Mutations in a nanobody modelled against Cas2

A tyrosine on a β-strand of bacterial Cas2, a CRISPR-associated endoribonuclease, presents its ring and hydroxyl to the nanobody studied here, in a site that also holds aliphatic and acidic side chains. All effects described below were derived from computed structures assessed at the interface, and none was measured.

Target sequence: MQVLVIYDVENDRIRSKVANACKDYGLQRIQFSAFRGDLSANRMEELFFRLKKILGVDKGNIQMYPMCEKDLKQARGTES

Starting nanobody, numbered sequentially rather than by an antibody scheme: EVQLVESGGGLVQAGGSLRLSCVASGIDVEKRAIAWYRQPPGNERDWVATIFRRNKVYADSVKGRFTVSRDNAKNTLYLQMNSLEPEDTATYYCWDFNTKIWGQGTLVTVSS

In the starting model, CDR2 lay across the target's Ile6, Tyr7 and Asp8, while the nanobody's Thr50 and Phe97 met that tyrosine, Tyr65. Framework residues reached the target's Met67, Glu69 and Leu72. Each round mutated the template, meaning the best design up to that point.

The first round combined F52W in CDR2 with F97E in CDR3 and was predicted to weaken binding. Phe52 had packed against the target's Ile6, Tyr7, Asn61 and Gln63, and Phe97 against Tyr65. The variant could not be placed reliably, so either the larger ring or the new charge may have been responsible.

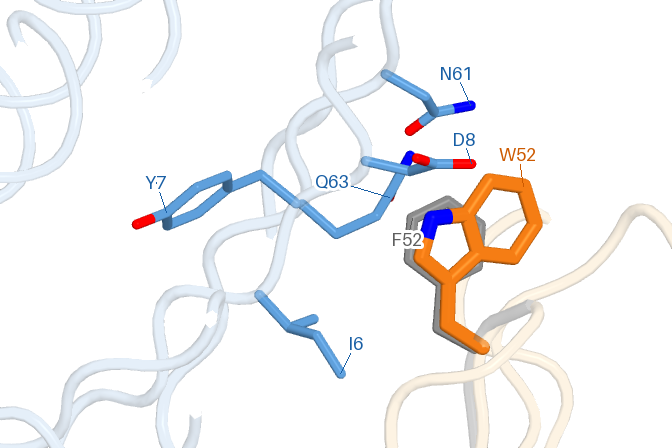
F52W overlaid on the template's pose near target Ile6, Tyr7 and Gln63, with the old side chain gray, the new one orange and target residues blue. The close-ups each come from a single predicted structure, whose polar contacts are dashed; only those that persist from model to model count as bonds in the text.

F52P, paired with K100N in CDR3, also weakened predicted binding. Lys100 had only grazed the target's Leu72, Lys73 and Ala75. Proline removes the ring at 52 and constrains the backbone, which might disturb CDR2, but no dependable pose emerged to support this.

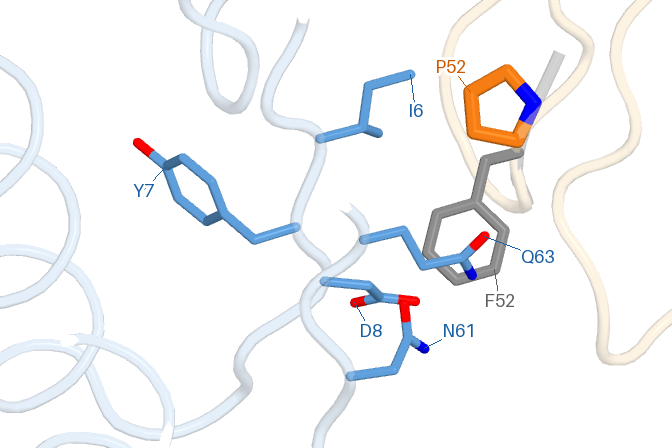
F52P beside target Ile6, Tyr7, Asn61 and Gln63.

N98Q in CDR3 left predicted binding essentially unchanged. Neither amide made a lasting contact with Cas2, and the starting design remained the template.

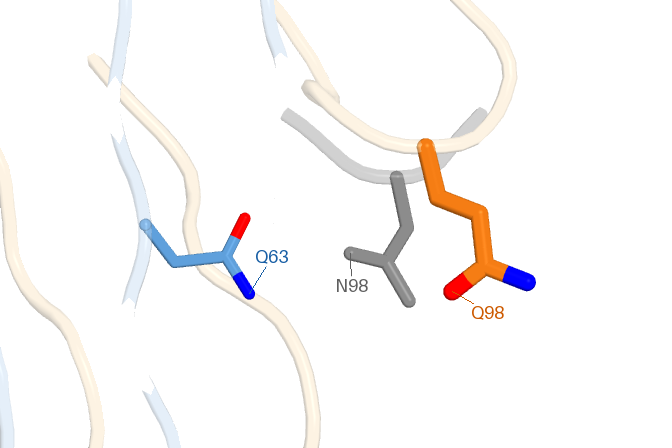
N98Q near target Gln63.

R53L in CDR2 together with K100R made little difference to predicted binding. Leu53 still packed on the target's Asp8 but lost the arginine's salt bridges to Asp8 and Glu79. Arg100 formed hydrogen bonds to the backbone of Lys73 and Ala75, and the nanobody's Trp95 reached Tyr65. Gains and losses may have cancelled, and neither mutation was kept.

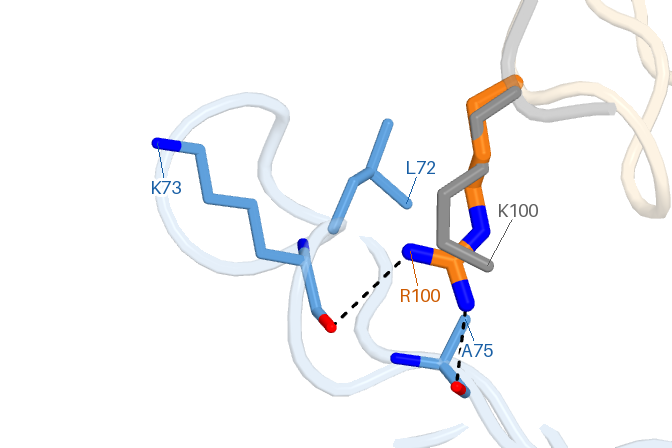
K100R beside target Leu72, Lys73 and Ala75.

T50W in CDR2 was predicted to weaken binding. Thr50 had both packed against and hydrogen-bonded to the target's Tyr65, whereas the variant had no convincing pose. Tryptophan probably did not fit a space suited to a small hydroxyl-bearing side chain.

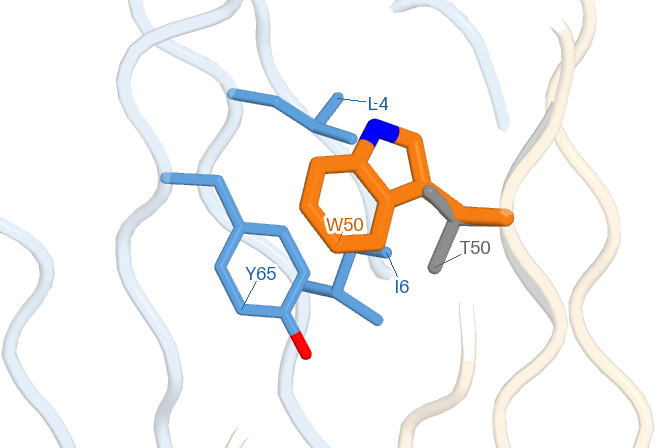
T50W beside target Leu4, Ile6 and Tyr65.

With F97W, predicted binding stayed about level. The indole gave up phenylalanine's packing on the target's Tyr65, hydrogen-bonded to Gln63 and lay against Gln63, Arg76 and Gly77. This appeared to be an even exchange, and the template was retained.

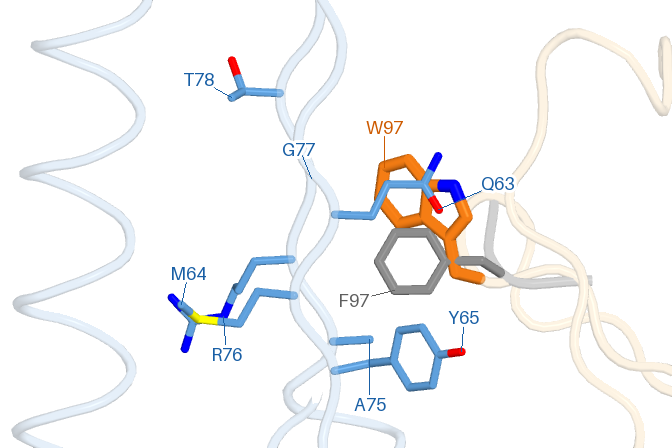
F97W among target Gln63, Tyr65, Arg76 and Gly77.

F52D lowered the predicted binding strength, and the complex could no longer be modelled with confidence. Aspartate removed the ring's packing and would bring a negative charge near the target's Asp8, a plausible source of repulsion.

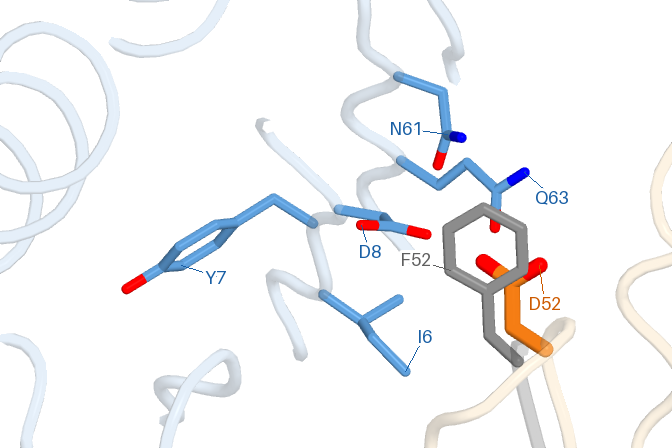
F52D beside target Ile6, Tyr7 and Asp8.

The next round joined N55E in CDR2 with F97Y and was predicted to strengthen binding. Asn55 had packed on the target's Ile6 and hydrogen-bonded to the Tyr7 backbone. The longer glutamate kept Ile6, added packing on Phe32 and Ser33, and bonded to the Ser33 backbone instead. Tyr97 rested on Tyr65 as phenylalanine had. The new contacts pointed to Glu55, although it was not tested alone, and both mutations entered the template.

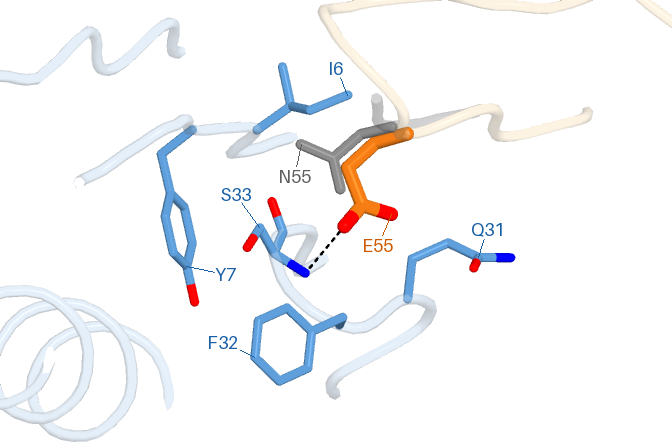
N55E beside target Ile6, Tyr7, Phe32 and Ser33.

Y97A then strengthened predicted binding further and was carried forward. Alanine still touched the target's Tyr65, which the nanobody's Trp95 now also packed against, while Lys100 gained packing on Ala75 and a hydrogen bond to the Lys73 backbone. A ring at 97 was evidently dispensable, and removing it may have let the rest of CDR3 settle closer.

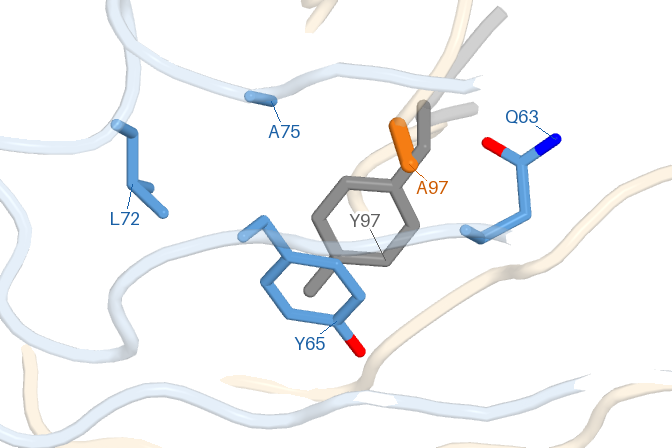
Y97A near target Gln63, Tyr65, Leu72 and Ala75.

F52N and N98Q, introduced together, were predicted to strengthen binding and gave the next template. Asn52 surrendered most of the ring's packing but kept the target's Ile6 and hydrogen-bonded to the Tyr7 backbone, the partner Asn55 once had. Unlike aspartate, a neutral amide can donate such a bond without repelling Asp8. Gln98, which had made no steady contact in its earlier round, now bonded to Asn61 and Glu79. In the framework, Tyr37, Glu44 and Arg45 gained hydrogen bonds to the target backbone at Pro66, Lys70 and Glu69, respectively, although Tyr37 lost its packing on Met67 and Lys100 its bond to Lys73. The gain could not be assigned to either mutation alone.

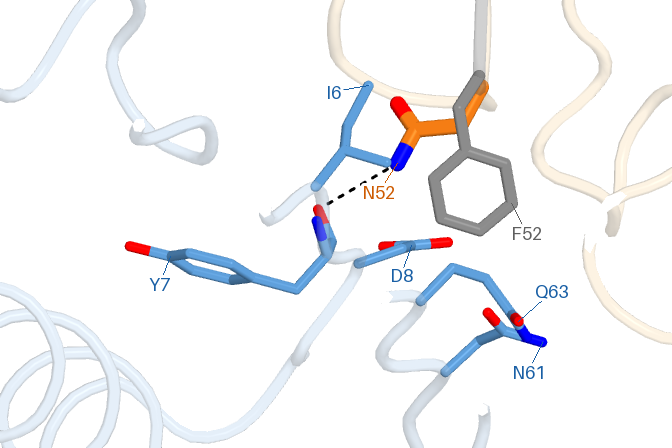
F52N beside target Ile6, Tyr7 and Asp8.

A33T in CDR1, combined with the reversion N52F, was predicted to weaken binding greatly. Ala33 had packed on the target's Gln63, and phenylalanine cannot make the side-chain hydrogen bond that Asn52 offered Tyr7. Both mutations added bulk near Gln63, but without a reliable pose crowding remained a conjecture.

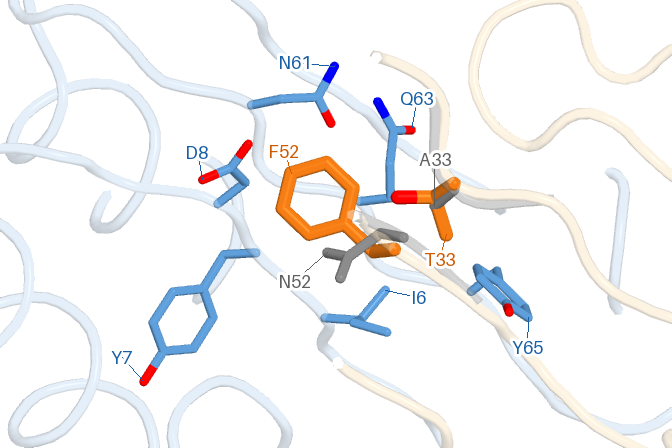
N52F and A33T overlaid on the template's pose near target Ile6, Tyr7 and Gln63.

A large drop in predicted binding followed W95S with A97I in CDR3. Trp95 had spanned the target's Tyr65, Leu72 and Ala75, and serine held none of them. Ile97 touched Tyr65 but lacked the packing on Gln63 that alanine had in this template. Elsewhere, the nanobody's Glu44 and Gln98 lost hydrogen bonds to Lys70 and Asn61, and Thr50 left Ile6. Loss of the broad indole surface was a likely contributor.

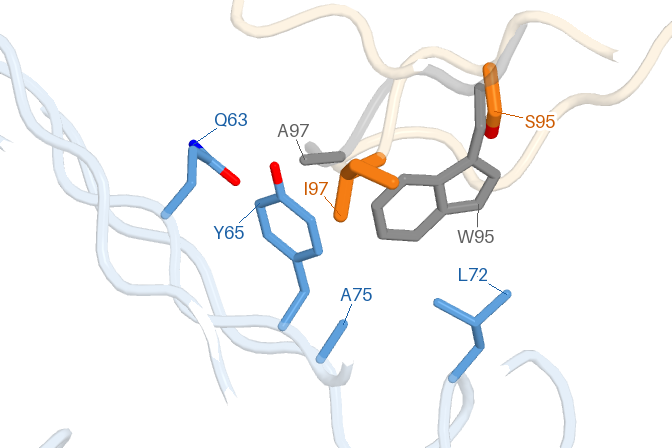
W95S and A97I near target Gln63, Tyr65, Leu72 and Ala75.

Y58I in CDR2 together with W95F sharply weakened predicted binding. Tyr58 had only brushed the target's Arg36, and isoleucine made no steady contact. Phe95 kept Tyr65 and Ala75 but missed Leu72. The nanobody's Lys31, Ala33 and Ala35 found new contacts with Asn61 or Tyr65, while Thr50 lost its hydrogen bond to Tyr65, Glu44 its bond to Lys70, and Glu55 its packing on Gln31. The smaller ring may have shifted the interface, though a structural role for Tyr58 could not be excluded.

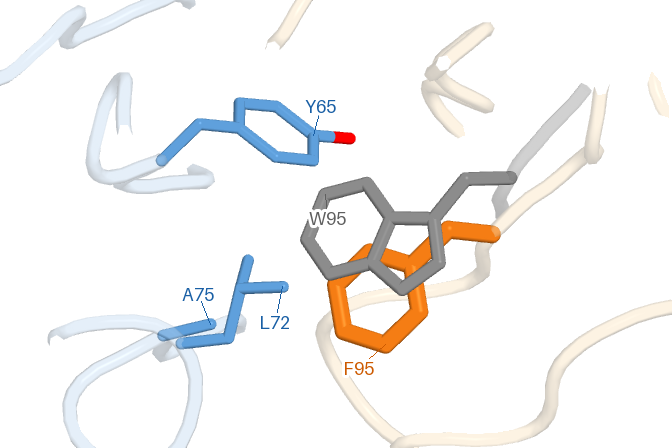
W95F beside target Tyr65, Leu72 and Ala75.

Restoring earlier aromatic residues through N52F and A97Y was predicted to weaken binding substantially. Phe52 recovered its packing on the target's Tyr7, Asn61 and Gln63 at the cost of the bond to the Tyr7 backbone, and Tyr97 touched Tyr65 but not Gln63. Framework Glu44 and Arg45 lost hydrogen bonds to the target backbone, and Trp47 left Leu4. The rings may have kept the nanobody from seating as closely.

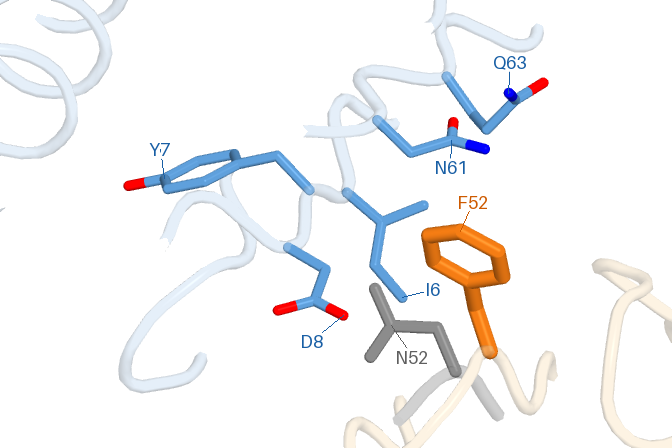
N52F beside target Ile6, Tyr7, Asn61 and Gln63.

R32H and A33T in CDR1 were predicted to strengthen binding, and both joined the template. Position 32 had no persistent target contact before or after, and Thr33 packed on the target's Gln63 as alanine had. The nanobody's Thr50 lost contact with Leu4, while Gln98 and Lys100 lost hydrogen bonds to Asn61 and Ala75, so the contacts did not explain the gain. Thr33 was at least compatible with Asn52, suggesting that its earlier poor showing involved Phe52.

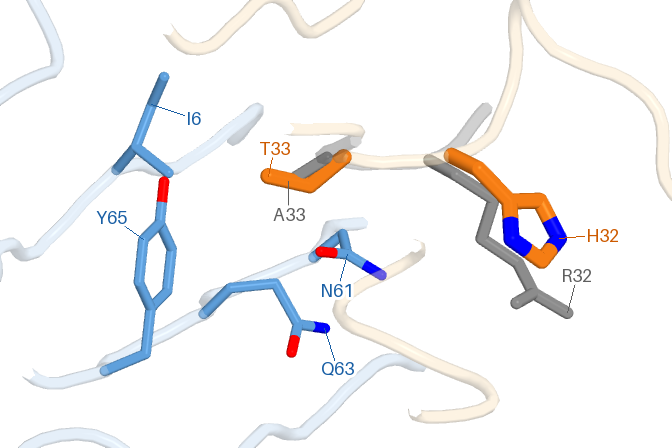
R32H and A33T near target Asn61, Gln63 and Tyr65.

On its own, R54F in CDR2 caused a steep fall in predicted binding. Arg54 had formed a salt bridge with the target's Asp8 and a hydrogen bond to the Val9 backbone, despite lying near the like charge of Arg15. Phenylalanine retained only packing on Asp8. The nanobody's Thr50 gained packing on Tyr65, and Lys100 left Ala75. The guanidinium's polar interactions apparently outweighed any repulsion from Arg15.

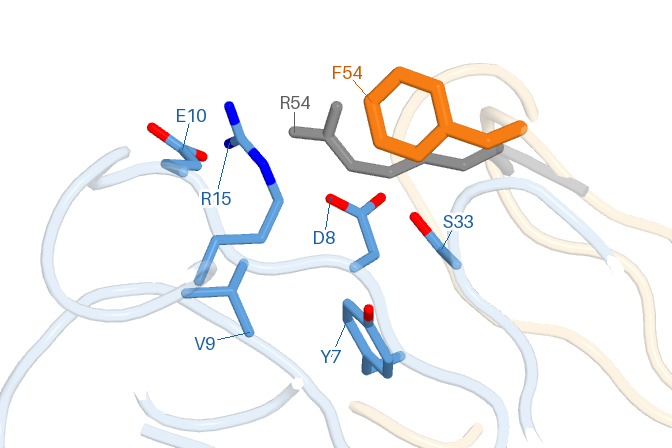
R54F beside target Asp8, Val9 and Arg15.

R54K with A97N was likewise predicted to weaken binding severely, and no trustworthy pose was obtained. Lysine preserves the charge but may not bridge the target's Asp8 and Val9 as arginine did. Asparagine, however, also put a larger polar group where Ala97 had packed on Gln63, so the cause remained open.

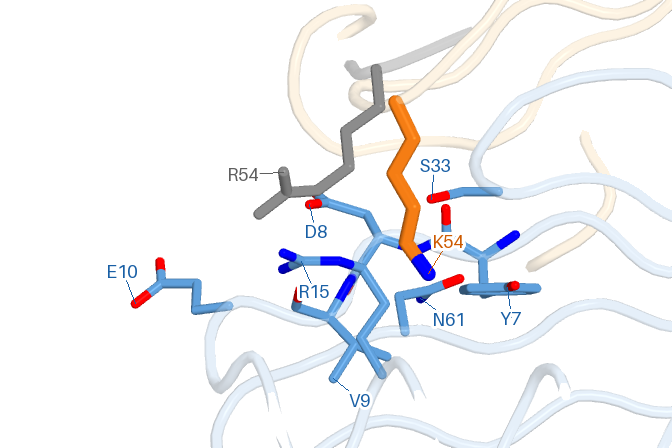
R54K overlaid on the template's pose near target Asp8, Val9 and Arg15.

For E55R with K100R, predicted binding was much weaker, and the variant's placement was uncertain. Glu55 had packed on the target's Ile6, Gln31, Phe32 and Ser33 and hydrogen-bonded to the backbone of the last two, while Lys100 had packed on Ala75. Arginine cannot replace a carboxylate as a hydrogen-bond acceptor. Because K100R had appeared in an earlier neutral pair, the charge reversal at 55 was the likelier cause.

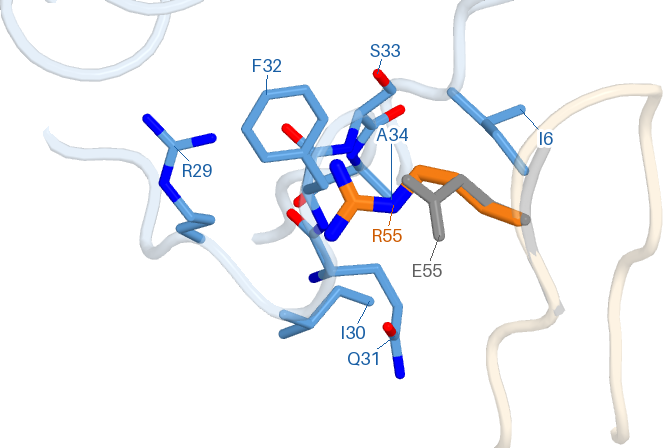
E55R overlaid on the template's pose near target Gln31, Phe32 and Ser33.

The best design overall carried R32H, A33T, F52N, N55E, F97A and N98Q. It had a confidently modelled interface and was predicted to bind far more strongly than the starting nanobody.

Final sequence: EVQLVESGGGLVQAGGSLRLSCVASGIDVEKHTIAWYRQPPGNERDWVATINRREKVYADSVKGRFTVSRDNAKNTLYLQMNSLEPEDTATYYCWDAQTKIWGQGTLVTVSS

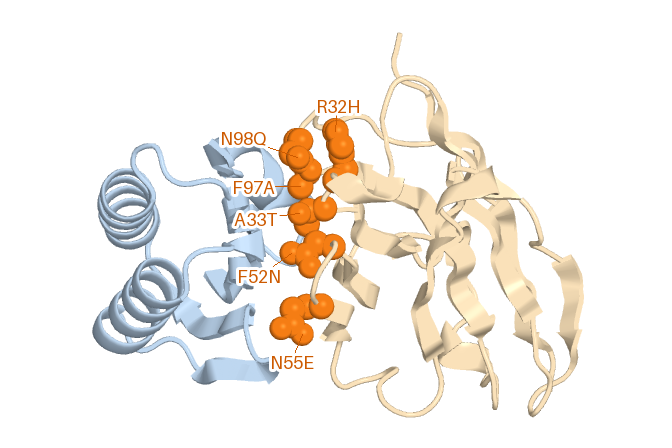
The final complex, with Cas2 pale blue, the nanobody pale orange and side chains that differ from the start as orange spheres.

The predictions favored a CDR2 that met the target's backbone with polar side chains: a neutral amide at 52 for Tyr7, arginine at 54 for Val9 and the Asp8 carboxylate, and glutamate at 55 for Phe32 and Ser33. Around the target's Tyr65 and Gln63, they favored threonine at 50, alanine at 97 and tryptophan at 95, which also reached Leu72 and Ala75. The nanobody's Val57 covered Leu4, Ile30 and Gln31, and its framework Tyr37, Glu44, Arg45 and Trp47 held the stretch from Pro66 to Leu72, although these positions were never varied. The clearest changes to avoid, each modelled alone, were tryptophan at 50, aspartate at 52 and phenylalanine at 54. Paired mutations argued less directly against shrinking Trp95, reversing the charge at 55, or returning rings to 52 and 97.